Target, a Rap1a immunity protein domain-containing protein from Methylococcaceae (possibly a single domain of it): MKASKLILIATMLMPISANAGFNAFINGQKLHDKSTAYKSGDIDNAELYDAGAYVYYVMGVVDATIGSGLFCPQNITSDQAANVVSKYLNEHPELWSSSADSLVKAALMKEWPCPK

Starting binder, a 126-residue nanobody: EVQLVESGGGVVQPGGSLRLSCAASGFTFSNYAMYWYRQAAGIERELIASISSDGFTLYVKSVKGRFTISRDNSENTMYLQMNSLRAEDTGLYYCAKNNGENISPYLPLFLVLDYWGQGTLVTVSS

Computed backbone of the complex, before any changes:
């Protein structure tokens, strides 16, 4: 009888799962799928849309985090950032289940570390 | 004031060649991606080629291998060499300037470009 009441209390204390929180970002798989059109040899409107969506996502993360101290480029173009992120995604397929913005930030931090 | 002036249009037979020029002024040309668009009668303008500030080129499939975009930053001029011209290449050809410095030429489906030339007419007819 006391063990049954403890089980009920334990189920009420189950931690709130991660799926109750933030769920709005695309993952690395979806970002990588878009990035395959970036600097491809052949382009149509669908590929141009995918490449543009990829670059625009990367620009958005750069704009949101530049000046935060997370990474320290001297001078950056959207194509430089897009190239850095594409390289990082290709090198780390094991990470593609992670959020796309976290992978973009990791790529930028690796390429442009801040001085200590 | 930003100005873009196209030239080099004309009438050619199928299989012929033309070279278009876009003379730019009023901005630091070397810092901007540049575009060529064309517009056939009754159709919206369509992107055909772009060139980044550092010379990376993008072509739509219908012109790749036939058209060559280039730039001369010392002359503030972009070019479009058009070879193996076809009847469907007939149209008004515009140059356009990217809205911001250091922005990728892949973004034309996501931007409304603010700065356009007046266009130069290319007619491909037998």

The site was a helical surface of the target, including Leu48, Tyr49, Gly52, Val55, Tyr56 and Met59, flanked by the Tyr38 to Asp44 loop and by Thr77, Ser78 and Asp79. The nanobody's CDR3 covered much of it, while CDR2 and nearby framework residues mostly met the loop. Numbering is sequential along each chain, not an antibody scheme. All structures and outcomes here were computed, and none was measured.

Round 1 changed binder isoleucine 103 to leucine, which was computed to be strongly favorable. Both side chains, in CDR3, only grazed target Met59 and Ser78. The gains came elsewhere: binder Tyr59 formed a backbone-to-backbone hydrogen bond with target Ile43, and binder Phe110 settled against target Tyr56. Moving the side-chain branch away from the backbone may have let the loop sit better. This became the running best.

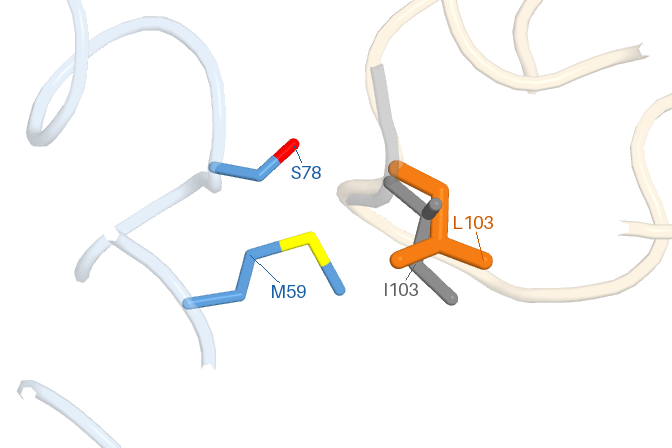
Binder isoleucine 103 (gray) to leucine (orange), with target Met59 and Ser78 in blue. Here and below, any dashes link polar atoms that lie close in one sampled model; the text follows the consensus of the predictions, so the two can differ.

Round 2 took serine 104 to tyrosine in CDR3, and the computed result was strongly unfavorable. Ser104 had hydrogen bonded to target Asp79 and, through its backbone, to target Ser78. The variant could not be placed reliably, so its contacts are unknown, but a large ring plausibly crowded this polar spot.

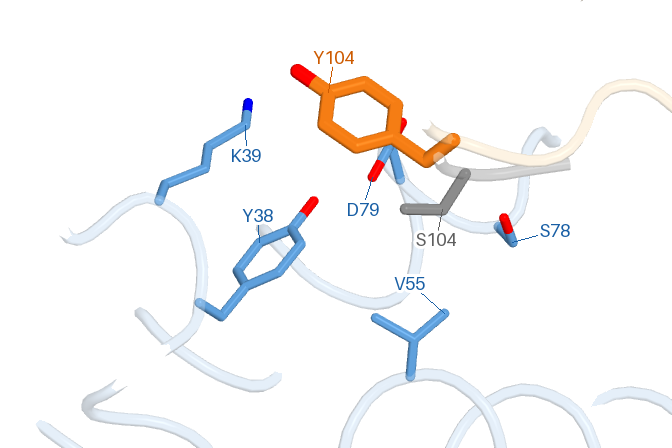
Serine 104 to tyrosine, laid onto the earlier design's pose, with target Tyr38, Lys39, Ser78 and Asp79.

In round 3, mutating CDR3 tyrosine 106 to asparagine was computed to be highly unfavorable. The tyrosine had rested against target Tyr38, Lys39, Ile43 and Ala51 and hydrogen bonded to the Lys39 backbone. No dependable binding mode emerged for asparagine, which can hydrogen bond but probably lacked the reach and packing surface.

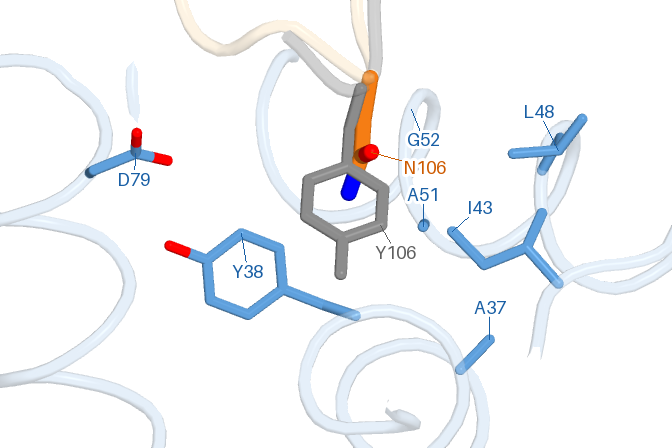
Tyrosine 106 to asparagine, near target Tyr38, Ile43, Leu48 and Ala51.

Round 4, asparagine 102 to serine in CDR3, was also computed to be very unfavorable. Asn102 had lain against target Thr77 while its backbone hydrogen bonded to target Ser78. The variant's placement was uncertain. Serine has the same backbone atoms, so the asparagine side chain may have helped hold them in position.

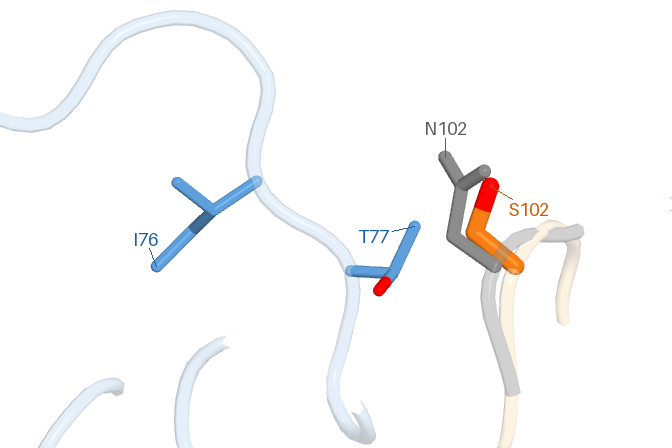
Asparagine 102 to serine, beside target Ile76 and Thr77.

Round 5 changed phenylalanine 56 to arginine in CDR2 and was computed to be unfavorable. The ring had packed against target Lys39, whereas arginine merely brushed target Tyr38, Lys39, Ser40, Asp79 and Asn83. A flat ring suits the hydrocarbon stem of a lysine, and a flexible side chain of like charge was probably a poorer partner.

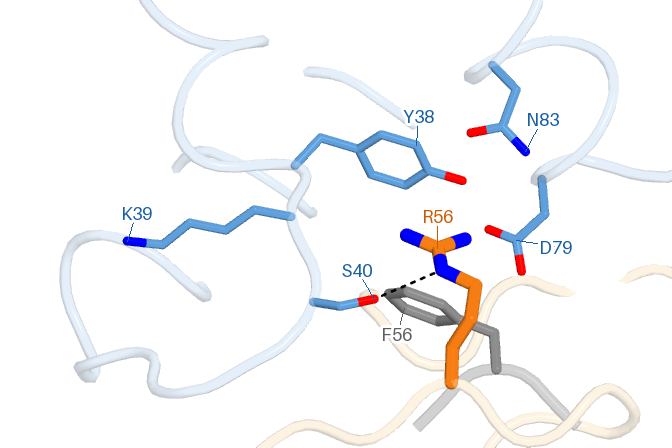
Phenylalanine 56 to arginine, with target Tyr38, Lys39, Ser40, Asp79 and Asn83.

In round 6, binder tyrosine 106 to tryptophan was computed to be strongly unfavorable. Tyrosine's fit against the target loop gave way to a complex too uncertain to interpret. Aromatic character alone seemed insufficient: tryptophan is wider and has no hydroxyl to offer the backbone of target Lys39.

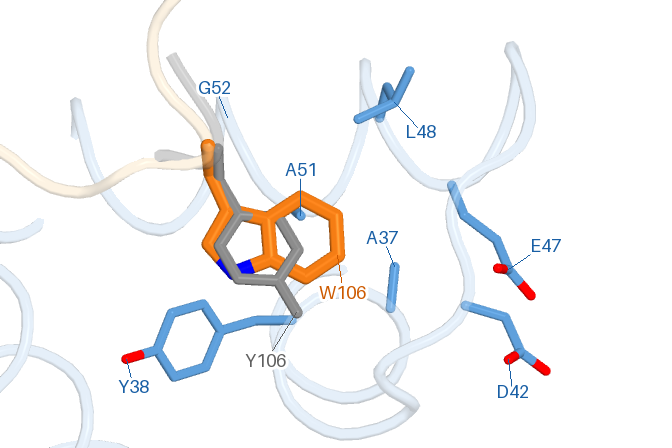
Tyrosine 106 to tryptophan, among target Tyr38, Asp42, Glu47, Leu48 and Ala51.

Round 7 tried binder tyrosine 106 to isoleucine, computed to be unfavorable by a wide margin. The nanobody had no well-defined position on the target. Short, branched and nonpolar, isoleucine could supply neither the ring that had met target Tyr38 and Lys39 nor a side-chain hydrogen bond, which may explain the loss.

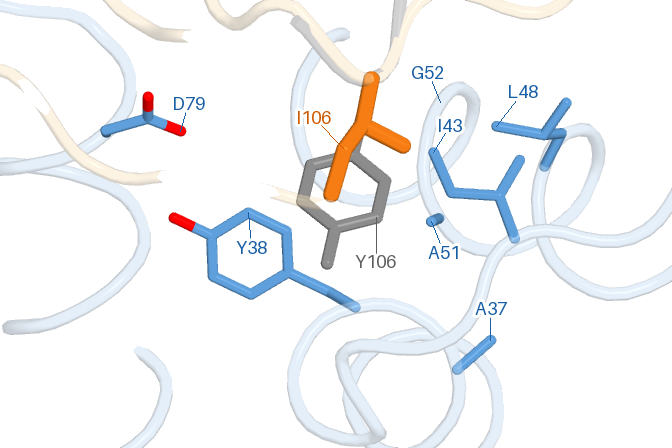
Tyrosine 106 to isoleucine, with target Tyr38, Ile43, Leu48 and Ala51.

Round 8 changed binder tyrosine 106 to leucine, and the computed effect was again very unfavorable. There was no trustworthy pose to set against the tyrosine's contacts. Taken with asparagine, tryptophan and isoleucine, this suggested that the pocket needed tyrosine's particular combination of length, flatness and a polar tip.

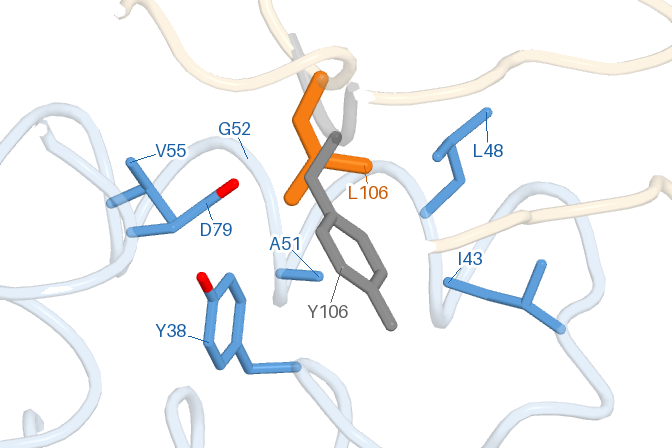
Tyrosine 106 to leucine, with target Tyr38, Ile43, Ala51 and Val55.

In round 9, leucine 58 to tryptophan in CDR2 was computed to be highly unfavorable. Leu58 had made a hydrophobic contact with target Ile43, and the variant found no convincing placement. The bulky ring may have disturbed the neighboring backbone hydrogen bonds from binder Tyr59 and Lys61 to that same isoleucine.

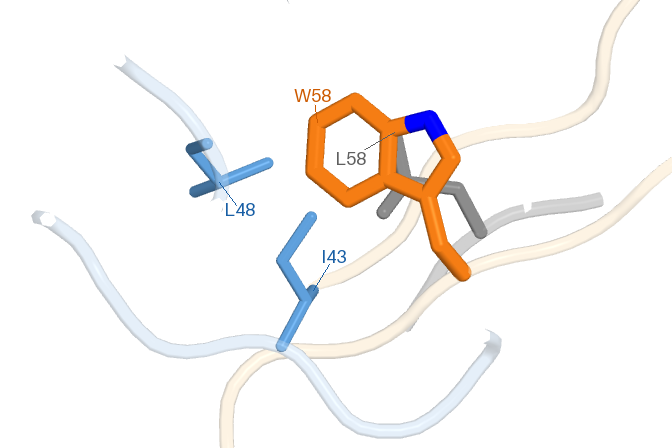
Leucine 58 to tryptophan, next to target Ile43 and Leu48.

Round 10 mutated CDR3 leucine 109 to aspartate, with a strongly unfavorable computed outcome. Leucine had sat against target Leu48 and Tyr49, while the aspartate variant's binding mode was unresolved. Burying a charge against such nonpolar surfaces generally carries a large cost in lost hydration, a likely factor here.

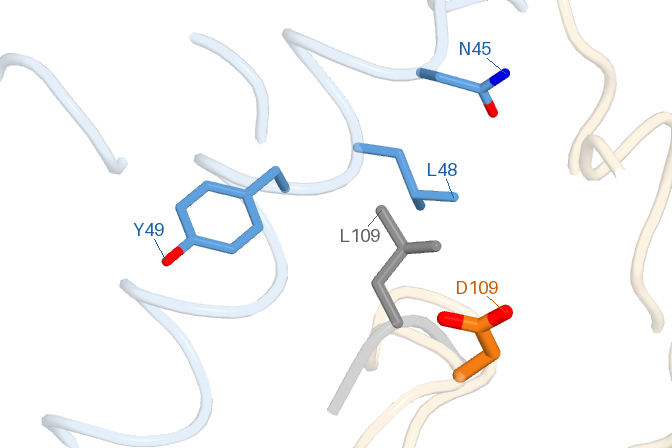
Leucine 109 to aspartate, facing target Asn45, Leu48 and Tyr49.

Round 11, leucine 107 to isoleucine in CDR3, was computed to be very unfavorable. Isoleucine kept the contacts with target Val55, Tyr56 and Met59 but lost Gly52. Elsewhere, binder Lys64 gained a salt bridge to target Asp42, and binder Lys61 stopped packing against that residue. Glycine leaves a hollow on a helix, which leucine's shape may have filled better, though these modest changes do not fully explain so large a drop.

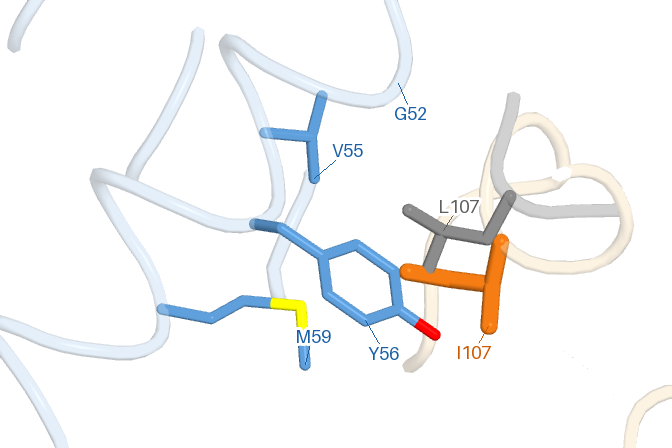
Leucine 107 to isoleucine, over target Gly52, Val55, Tyr56 and Met59.

In round 12, binder serine 104 to lysine was computed to be strongly unfavorable. Lysine could in principle pair with target Asp79, serine's hydrogen-bond partner, but no reliable complex was predicted. As with tyrosine, the simplest reading was that this position had room only for a small side chain.

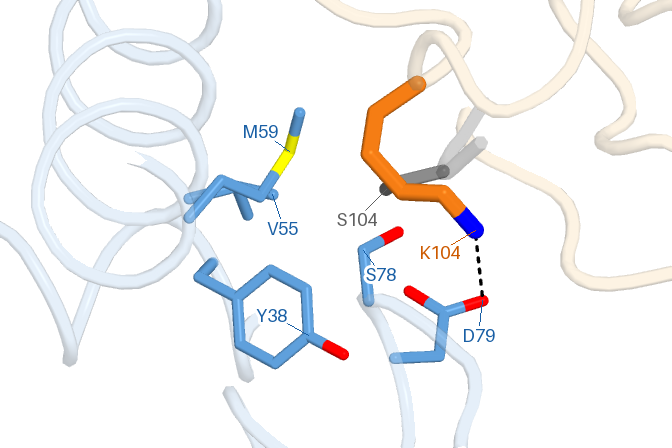
Serine 104 to lysine, with target Tyr38, Val55, Met59, Ser78 and Asp79.

Round 13 changed binder phenylalanine 56 to tryptophan, which was computed to be favorable. Both rings lay against target Lys39, so no new partner accounted for the gain. The broader ring may have covered the lysine's stem more fully, consistent with arginine's poorer showing. The running best now carried Trp56 as well as Leu103.

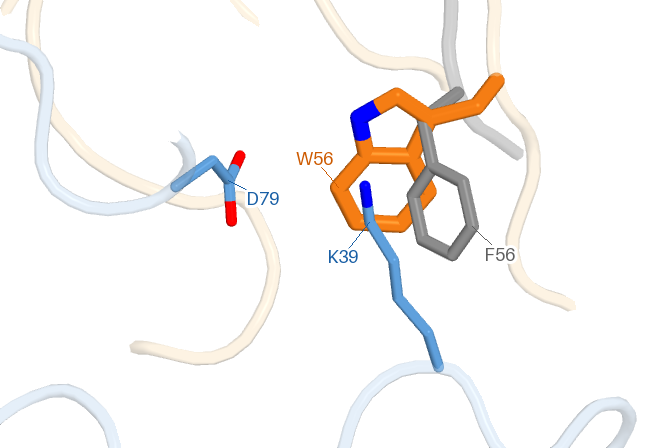
Phenylalanine 56 to tryptophan, near target Lys39 and Asp79.

Round 14 reverted binder leucine 103 to isoleucine and was computed to be highly unfavorable. In the running best, Leu103 now packed against target Met59, whereas isoleucine only skimmed target Met59 and Ser78. The predicted preference for leucine therefore held with Trp56 present.

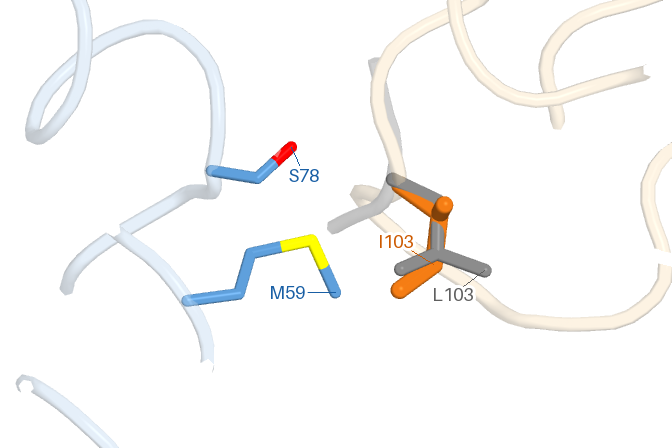
Leucine 103 to isoleucine, beside target Met59 and Ser78.

In round 15, binder leucine 109 to methionine was computed to be strongly unfavorable. Methionine held on to target Tyr49 but lost Leu48. Binder Tyr106 gained packing with target Leu48 and lost it with Lys39, while binder Lys61 lost its packing with target Ile43 and its salt bridge to Glu47. Since both aspartate and methionine fared badly, leucine's shape seemed to matter along with its hydrophobicity.

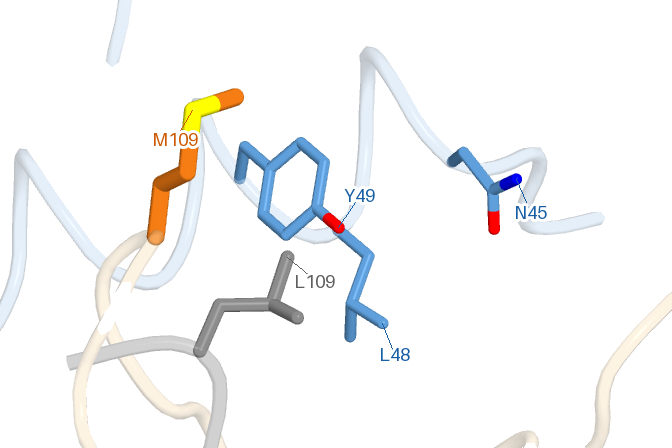
Leucine 109 to methionine, with target Asn45, Leu48 and Tyr49.

Round 16 took binder leucine 103 to alanine, computed to be very unfavorable. Leucine had reached target Met59, and the alanine variant could not be positioned with confidence. A methyl group was probably too short for that contact, and isoleucine had already suggested that bulk alone was not enough.

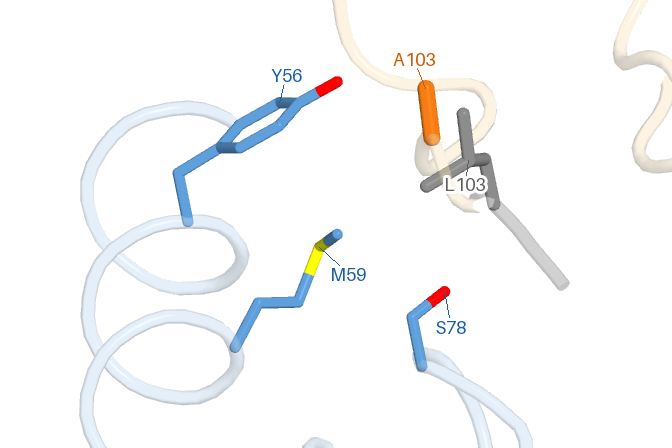
Leucine 103 to alanine, with target Tyr56, Met59 and Ser78.

The best design overall came from round 13. It combined isoleucine 103 to leucine with phenylalanine 56 to tryptophan, had a confidently predicted interface, and was computed to be far more favorable than the start.

Final binder: EVQLVESGGGVVQPGGSLRLSCAASGFTFSNYAMYWYRQAAGIERELIASISSDGWTLYVKSVKGRFTISRDNSENTMYLQMNSLRAEDTGLYYCAKNNGENLSPYLPLFLVLDYWGQGTLVTVSS

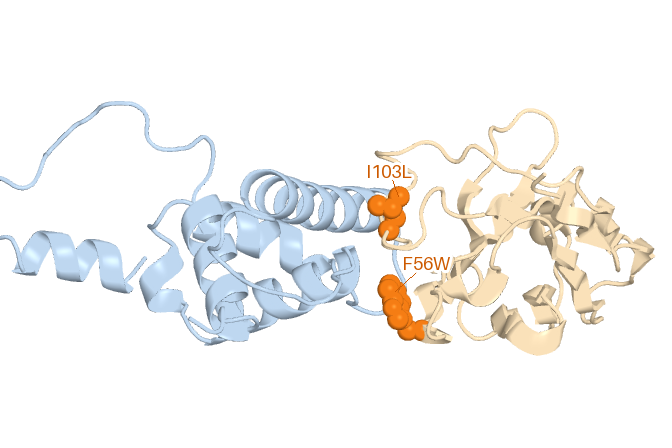
The whole final complex, with the target pale blue, the binder pale orange, and the changed side chains, Trp56 and Leu103, as orange spheres.

Against this target, the predictions favor a CDR3 that lays closely fitting hydrophobic side chains along the helix: Leu103 on target Met59, Leu107 over target Gly52, Val55, Tyr56 and Met59, and Leu109 on target Leu48 and Tyr49. Beside that patch, they favor binder Asn102 and a small Ser104 for hydrogen bonds in the target's Ser78 and Asp79 region, and binder Tyr106 to reach the backbone of target Lys39. In CDR2, they favor a broad aromatic at 56 against target Lys39 and a moderately sized hydrophobe at 58 against target Ile43.

Other binder residues contributed in the model but were never varied. Phe110, Leu111 and Leu47 extended the hydrophobic contact, Tyr59 and Lys61 bonded to the backbone of target Ile43, and Lys61 formed salt bridges with target Asp44 and Glu47. On the binder, the predictions argue against extra bulk at 58 or 104, charge at 56 or 109, shorter side chains at 102 or 103, and replacing Tyr106. They also disfavor swaps that look conservative, such as isoleucine at 103 or 107 and methionine at 109.